Mutating a nanobody against a Kocuria metallo-endopeptidase

The target is an ImmA/IrrE family metallo-endopeptidase from Kocuria.

Target sequence: MYDPWEHAEQLGLSVRYTPSLGTMGLYEHGTIWLLPDMAQRVERCVLAHELSHAVHGDEPTNDRALYARREQRADREAARWLISEGDLRRCAQMTDDMGAWALELDVTGWILTARLQDLEKENAA

Starting nanobody, numbered sequentially rather than by an antibody scheme: QLQLVESGGGLVQAGGSMRLSCAASRNGGLHIMGWHRQAPGKQRELVAKIVLTITVSADSVKGRFTISRDNTKNTVYLQMNSLKVEDTAVYYCAAKYFWYPPKYWGQGTQVTVSS

Predicted structure:
């Protein structure tokens, strides 16, 4: 099972918390910054998202188009790490309720959505 | 307002085959489509569904029924092979948007399997 805290440790990254962040997470110069007091499910997804920036060496940018592309990739990649195709198959056998899928997989709705969109694109080939 | 239109039902001999079709009146956004059936005096039950590319089928139809979807036509199909008398039921198309709780239903099509 993927653990983003273990992943950060393996990469030698610092994970730190600050209430003045202005966003839920940020990667900058080998440090991942998080808002404190997020629900565990939310923090897990935010950390995985920032790890995608870290593994690609993304630094803050003022280029709006580049920023948007990086954000989309980060959600897609984090979703792939957090949710396997087997996980989706298991959930599909249990219910049609997407809120129940997100809870079962311990992810946010936006990460689940990113995973489903990614699965759809992957099978268009 | 979303509408689902079934076609393909009718009378068939046991051991035969039949293909059901269900077309959605709107393109896009329908992520879950499938078929349920209801025999007289019984509760409506899932037959098969497709969630994007993931298919799920009831054990009673496994290996005999195949669900597929044509995304360009917003249409889902149920290929029913090796039909049995106990497959006799009204078959309903169902569809759902991922994050919208209500499920949409077609009017139903009768499938009758004679021995």
């Amino acid at each position: 099972m993927y653990d983003p805290w273990e992943h950060a440790e393996q990469l030698g990254l610092s994970v730190r918390y600050t209430p003045s962040l202005g966003t839920m997470g940020l990667y900058e110069h080998g440090t991942i910054w998080l808002l404190p007091d997020m629900a565990q499910r939310v923090e897990r997804c935010v950390l995985a998202h920032e790890l995608s920036h870290a593994v690609h060496g993304d630094e803050p940018t003022n280029d709006r188009a580049l920023y948007a592309r990086r954000e989309q990739r980060a959600d897609r990649e984090a979703a792939r790490w957090l949710i396997s195709e087997g996980d989706l198959r298991r959930c599909a056998q249990m219910t049609d309720d997407m809120g129940a899928w997100a809870l079962e997989l311990d992810v946010t709705g936006w990460i689940l959505t990113a995973r489903l969109q990614d699965l759809e694109k992957e099978n268009a080939a | 307002q979303l509408q689902l239109v079934e076609s393909g039902g009718g009378l068939v001999q046991a051991g035969g085959s039949m293909r059901l079709s269900c077309a959605a009146s709107r393109n896009g956004g329908l992520h879950i489509m499938g078929w349920h059936r209801q025999a007289p005096g019984k509760q409506r039950e899932l037959v098969a569904k497709i969630v994007l590319t993931i298919t799920v089928s009831a054990d009673s139809v496994k290996g005999r029924f195949t669900i597929s979807r044509d995304n360009t036509k917003n249409t889902v199909y149920l290929q029913m092979n090796s039909l049995k008398v106990e497959d006799t039921a009204v078959y309903y198309c169902a569809a759902k948007y991922f994050w919208y709780p209500p499920k949409y239903w077609g009017q139903g099509t009768q499938v009758t399997v004679s021995s």

Every structure and outcome here is computed, with a model's score for the predicted interface standing in for a lab measurement.

1. The first mutant is V56W/F98V. In the starting nanobody, Val56 rests against the target's Ala92 and Gln93, and Phe98 against its Met98 and Leu116. The mutant is a far poorer predicted binder, so the starting design remains the current lead. The model cannot place it reliably on the target. Tryptophan may crowd the helix at Ala92, valine may be too short to reach the hydrophobic pair, or both.

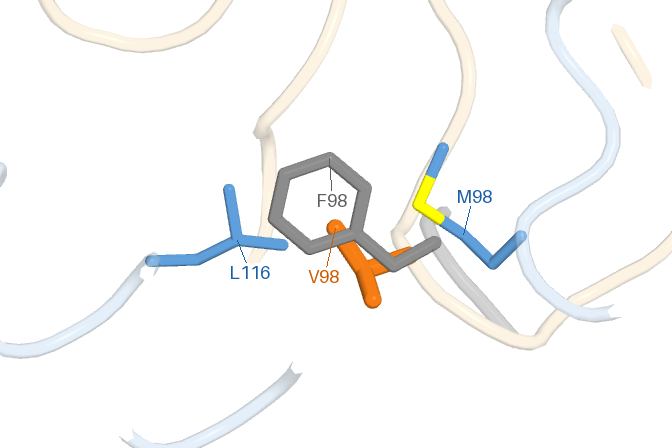
F98V beside target Met98 and Leu116, with the old side chain in gray, the new one in orange and target residues in blue. These views use one predicted model apiece and draw its polar contacts as dashes; the text follows the consensus of the predictions, so the two can differ.

2. T53Y/W99T replaces nanobody Thr53, which hydrogen-bonds to target Asn123, and Trp99, which lies against target Met98, Gly109 and Leu112 and hydrogen-bonds to Thr113. By the model, this pair is much less likely to bind. No dependable complex emerges. Threonine probably cannot cover the surface that the broad indole ring does, though a bulky tyrosine could also be at fault.

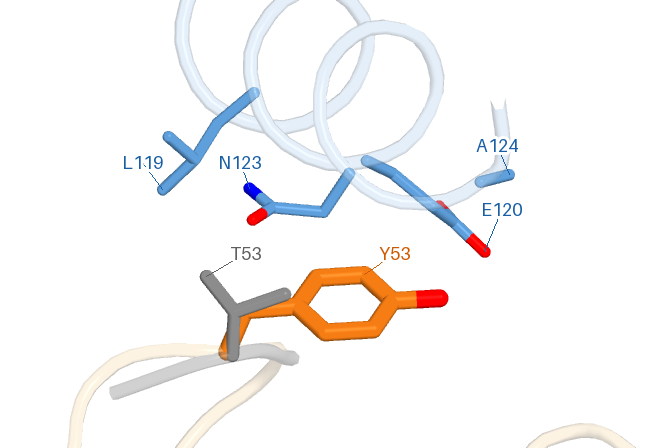
T53Y with target Leu119, Glu120, Asn123 and Ala124.

3. T53I/F98L alters the threonine at target Asn123 and the phenylalanine at target Met98 and Leu116. The score is essentially unchanged, and the mutations are not kept. Ile53 loses the hydrogen bond but touches target Leu119 as well as Asn123, while Leu98 keeps both partners. A sizeable aliphatic side chain can apparently stand in for the ring, at least in this pairing.

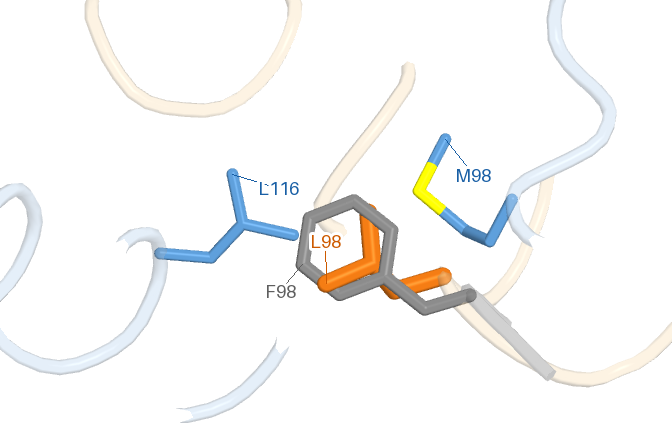
F98L next to target Met98 and Leu116.

4. In I32L/F98N, the outgoing isoleucine touches target Asp96, and the phenylalanine covers target Met98 and Leu116. The result is far inferior by the score, with no trustworthy binding geometry. Putting a polar amide against two greasy side chains is a plausible cause, although its effect cannot be separated from that of Leu32.

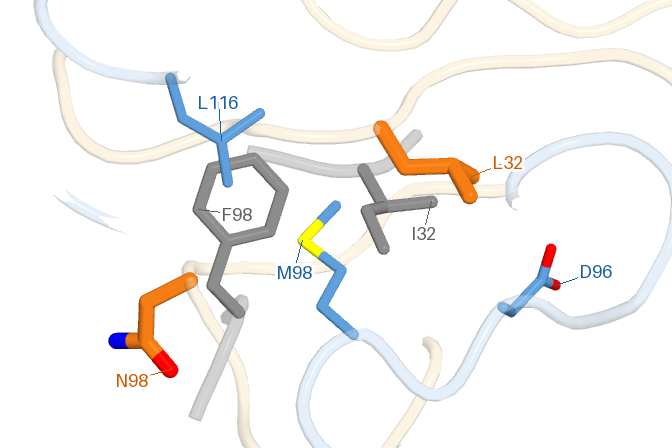
I32L and F98N with target Asp96, Met98 and Leu116.

5. V51I/I54M changes two CDR2 residues: Val51 grazes target Ala92 and Trp101, and Ile54 sits among target Leu88, Arg89 and Leu119. This mutant is a poorer predicted binder. Ile51 makes fuller contact with its two neighbours and Met54 keeps the same partners, so the contacts do not explain the decline.

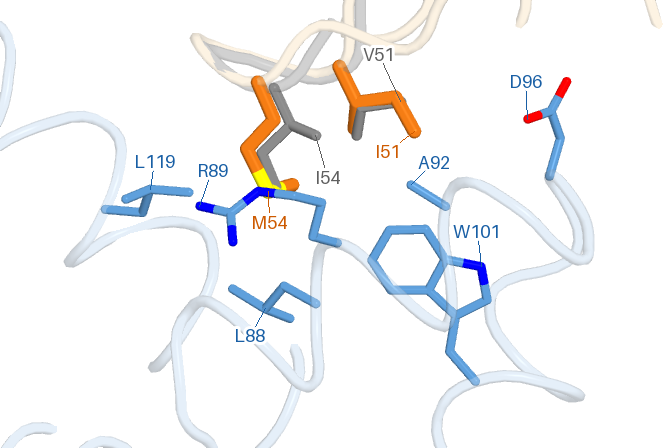
I54M and V51I among target Leu88, Arg89, Ala92, Asp96, Trp101 and Leu119.

6. V51Y/T53Y puts tyrosines in place of the valine near target Ala92 and Trp101 and the threonine bonded to target Asn123. Binding becomes much less likely, by the model, which finds no convincing way to dock the nanobody. This stretch of CDR2 may lie too close to the target's helices to take two large rings.

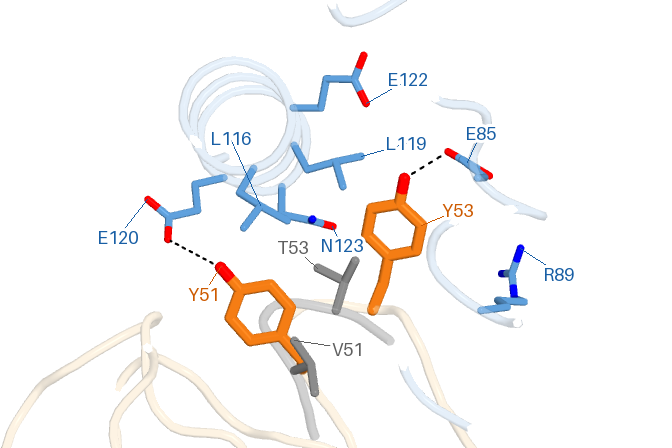
T53Y and V51Y with target residues including Arg89, Leu116, Leu119 and Asn123.

7. G29A/K103Y pairs a CDR1 glycine that has no lasting target contact with a CDR3 lysine that forms a salt bridge to target Asp96. The mutant is a better predicted binder and becomes the current lead. Tyr103 both hydrogen-bonds to Asp96 and lies against it, while Ala29 still has no regular partner. The ring may offer the aspartate a firmer surface than a flexible lysine does, and alanine may also steady CDR1.

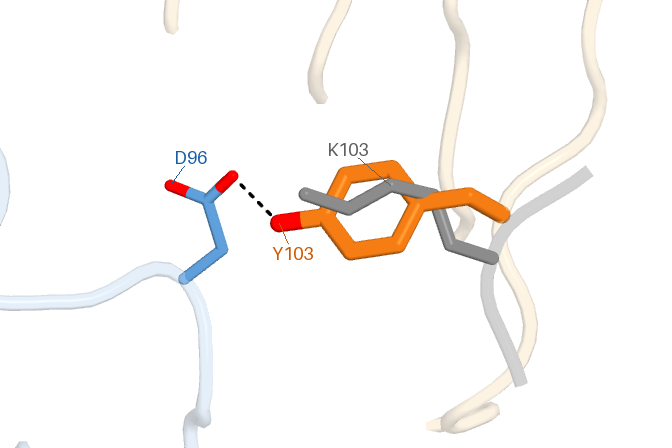
K103Y beside target Asp96.

8. Next comes V51K/F98W, at the valine that skims target Ala92 and Trp101 and the phenylalanine on target Met98 and Leu116. By the score it is far inferior to the current lead, and its placement is too uncertain to read contacts from. Lysine would bring a charge into a largely nonpolar spot, and tryptophan may exceed the room at position 98.

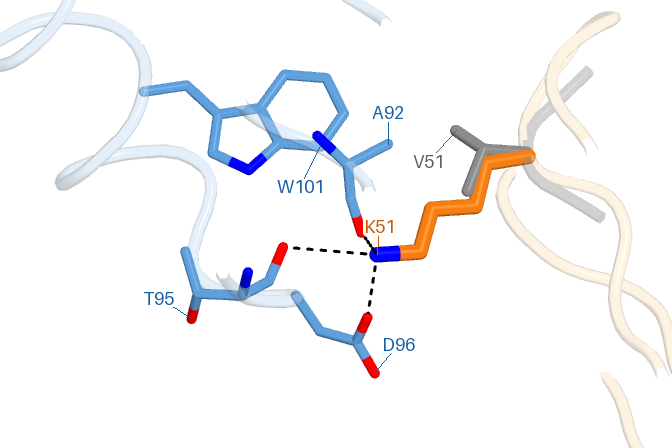
V51K with target Ala92, Thr95, Asp96 and Trp101.

9. I32L/T53I combines two mutations seen separately before. In the current lead, Ile32 touches target Asp96 and Thr53 touches target Asn123. The model rates the combination less likely to bind. Both contacts survive and Ile53 adds target Leu119, but nanobody Lys96 loses a hydrogen bond to the backbone of target Asp96. Leucine's different branching may disturb the fit around that aspartate.

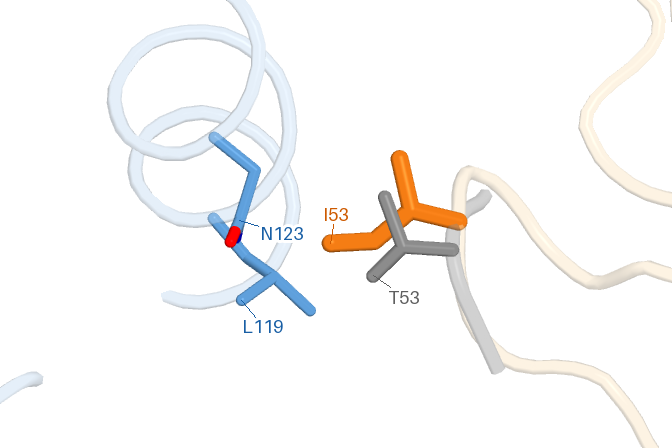
T53I near target Leu119 and Asn123.

10. K49H/L52V replaces Lys49, which forms a salt bridge with target Asp96 and hydrogen-bonds to the backbone of target Ala92, and Leu52, which meets target Leu116, Leu119 and Glu120. A poorer predicted binder results. Val52 keeps those partners and Val51 gains contact with target Trp101, but His49 only brushes Ala92, and nanobody Lys96 lets go of Asp96. Histidine, shorter and mostly uncharged, probably cannot do the lysine's two jobs.

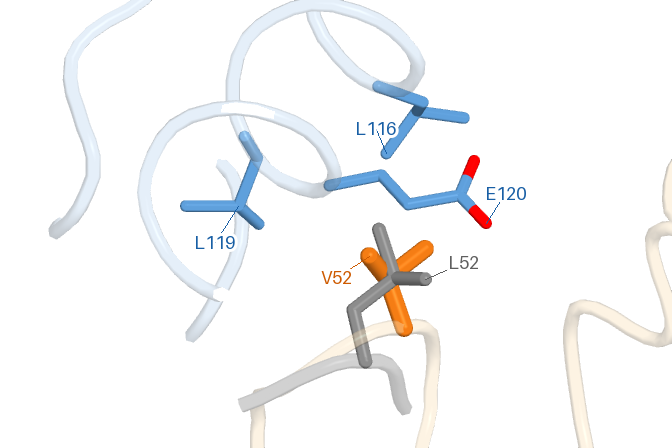
L52V against target Leu116, Leu119 and Glu120.

11. V51I/F98T returns to the valine at the edge of target Ala92 and Trp101 and the ring over target Met98 and Leu116. This one is a much poorer predicted binder, for which the model settles on no clear arrangement. Ile51 still allowed a defined complex in mutant 5, so suspicion falls on the small, polar threonine at position 98.

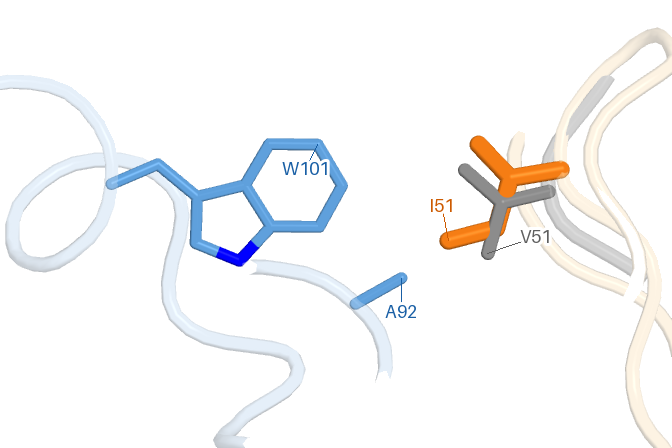
V51I beside target Ala92 and Trp101.

12. F98L/Y103L swaps two aromatic residues for leucine, one facing target Met98 and Leu116, the other bonded to target Asp96. The score marks it as inferior. Leu98 holds its contacts, but Leu103 no longer engages the target. Elsewhere, Trp99 loses target Gly109 and Val51 gains target Trp101. Since F98L was tolerated in mutant 3, the lost tyrosine interaction is the likelier cost.

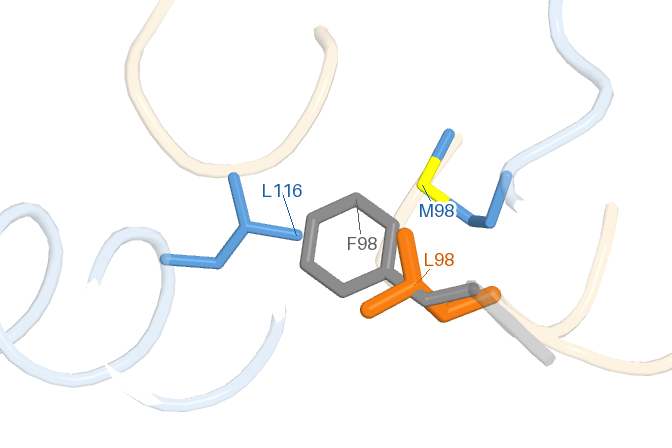
F98L with target Met98 and Leu116.

13. H31T/L52A changes a histidine with no consistent target partner and the leucine that spans target Leu116, Leu119 and Glu120. By the model it is more likely to bind, and both mutations join the current lead. Ala52 keeps Leu116 and Glu120 but gives up Leu119, while Val51 now rests on target Trp101. A smaller residue may let CDR2 settle more comfortably, or Thr31 may help shape CDR1. The Trp101 contact alone is not enough, since mutants 10 and 12 also gain it.

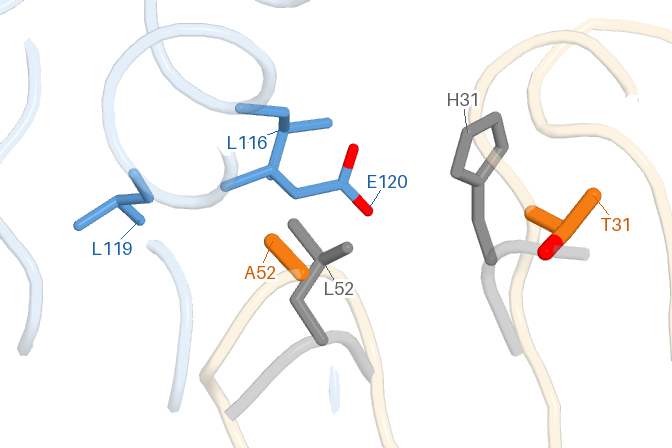
L52A and H31T with target Leu116, Leu119 and Glu120.

14. L30F/T53S acts on Leu30, which in the current lead lies against target Leu116 and Gln117, and on Thr53, next to target Asn123. The mutant is inferior by the score. Ser53 hydrogen-bonds to Asn123 and Phe98 picks up target Thr113, but Phe30 makes no stable contact. Losing the leucine's packing seems to outweigh those gains.

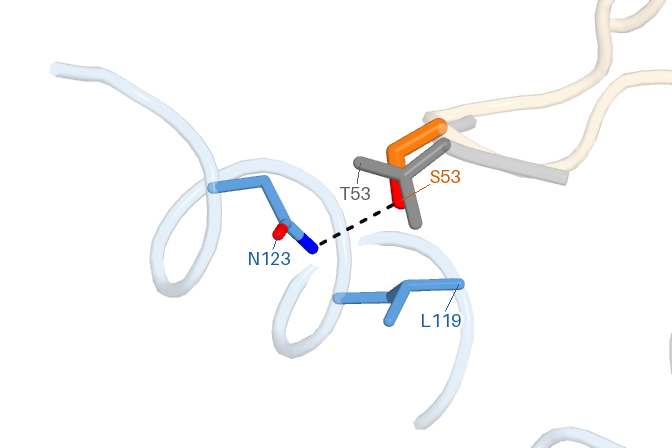
T53S beside target Leu119 and Asn123.

15. A52L/W99P restores leucine where alanine touches target Leu116 and Glu120, and replaces the tryptophan that meets target Met98, Gly109, Leu112 and Thr113. The model finds this mutant far less likely to bind and gives it no reliable orientation. Earlier leads docked with Leu52, so proline is the stronger suspect: it lacks the indole's surface and hydrogen-bond donor, and it constrains the CDR3 backbone.

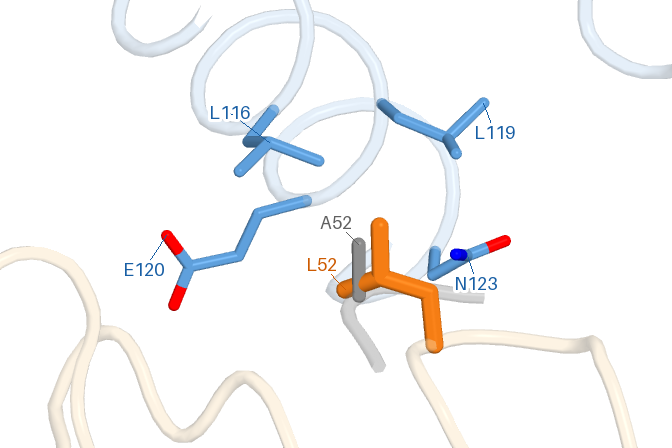
A52L with target Leu116, Leu119, Glu120 and Asn123.

16. I32V/Y103R changes two neighbours of target Asp96, the isoleucine that leans on it and the tyrosine that hydrogen-bonds to it. Together they make a poorer predicted binder. Arg103 forms a salt bridge with Asp96, while Val32 only just reaches target Asp96 and Met98. As mutant 7 also suggests, close packing here may be worth more than another charge pair.

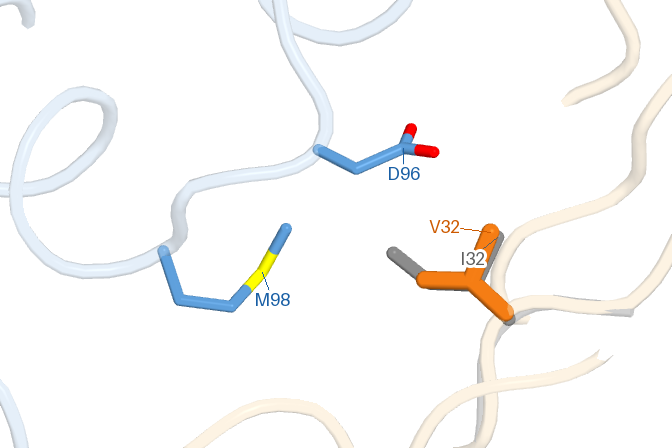
I32V near target Asp96 and Met98.

17. In G28I/T55A, the glycine has no persistent contact with the target, and the threonine hydrogen-bonds through its backbone to target Arg89. The pair is superior by the score and becomes the current lead. Ala55 keeps that bond, which needs no particular side chain, and Ile28 stays off the interface. Elsewhere, the Leu30 backbone gains a hydrogen bond to target Glu120, Trp99 adds target Gly99, and Ala52 loses Glu120. The benefit looks indirect, perhaps from a shift in the shape of CDR1.

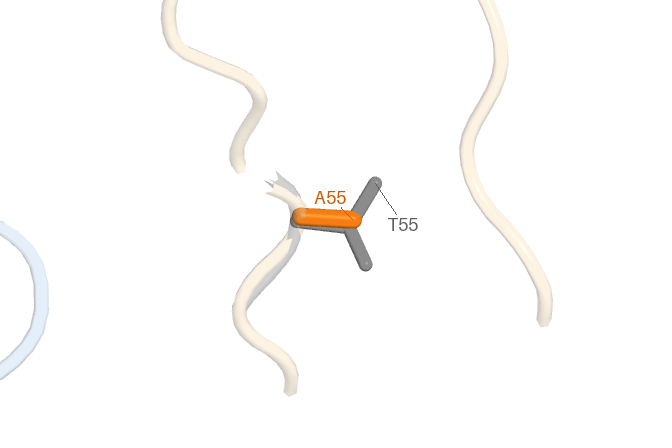
T55A, with no target residue close enough to be drawn.

18. A29G/T31V alters Ala29, which lightly touches target Glu120, and Thr31, which has no regular target partner. The mutant is less likely to bind, by the model, and is set aside. Neither position changes its contacts, and Ala52 regains target Glu120, so the interface offers no clear explanation. Glycine may simply loosen the loop.

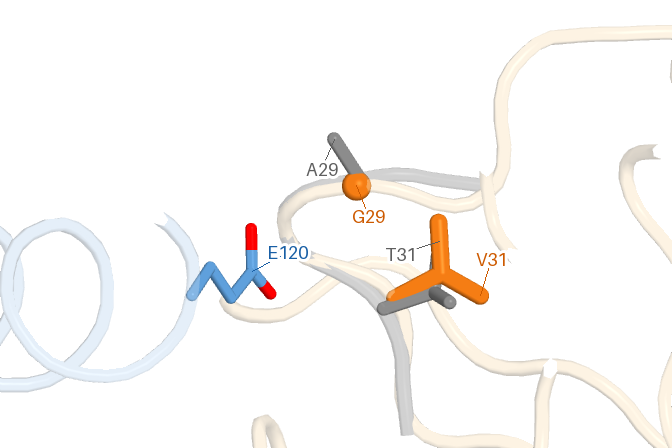
A29G and T31V with target Glu120.

The best design overall is mutant 17, which carries G28I/G29A/H31T/L52A/T55A/K103Y. It is a far better predicted binder than the starting nanobody, and its interface is modelled with confidence.

Final sequence: QLQLVESGGGLVQAGGSMRLSCAASRNIALTIMGWHRQAPGKQRELVAKIVATIAVSADSVKGRFTISRDNTKNTVYLQMNSLKVEDTAVYYCAAKYFWYPPYYWGQGTQVTVSS

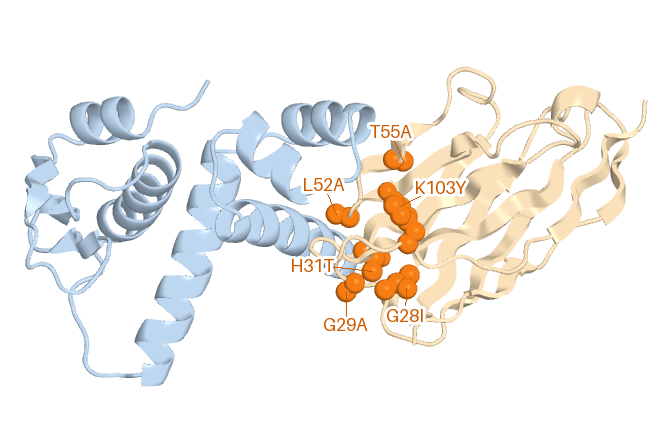
The final complex, with the target in pale blue, the nanobody in pale orange and side chains that differ from the start as orange spheres.

Against this target, the predictions favor a hydrophobic CDR3 tip: Trp99 over target Met98, Gly109 and Leu112 with a hydrogen bond to Thr113, and phenylalanine or possibly leucine at position 98 against target Met98 and Leu116. They also favor surrounding target Asp96 with a salt bridge from Lys49, a hydrogen bond from Tyr103, and packing from the nanobody's Ile32 and Lys96. Along the target's helices, the preferred CDR2 is compact and mostly nonpolar, with Val51, Ala52, Thr53, Ile54, Ala55 and Val56. In CDR1, the favored design keeps Leu30 at target Gln117 and Glu120 and replaces the glycines at 28 and 29.

Because the mutations come in pairs, what to avoid at any one position is an inference. The predictions go most strongly against designs that lose Trp99, put a small, polar or oversized residue at 98, or bring large rings into positions 51, 53 and 56. Designs that weaken the cluster around target Asp96 pay a smaller but clear predicted price.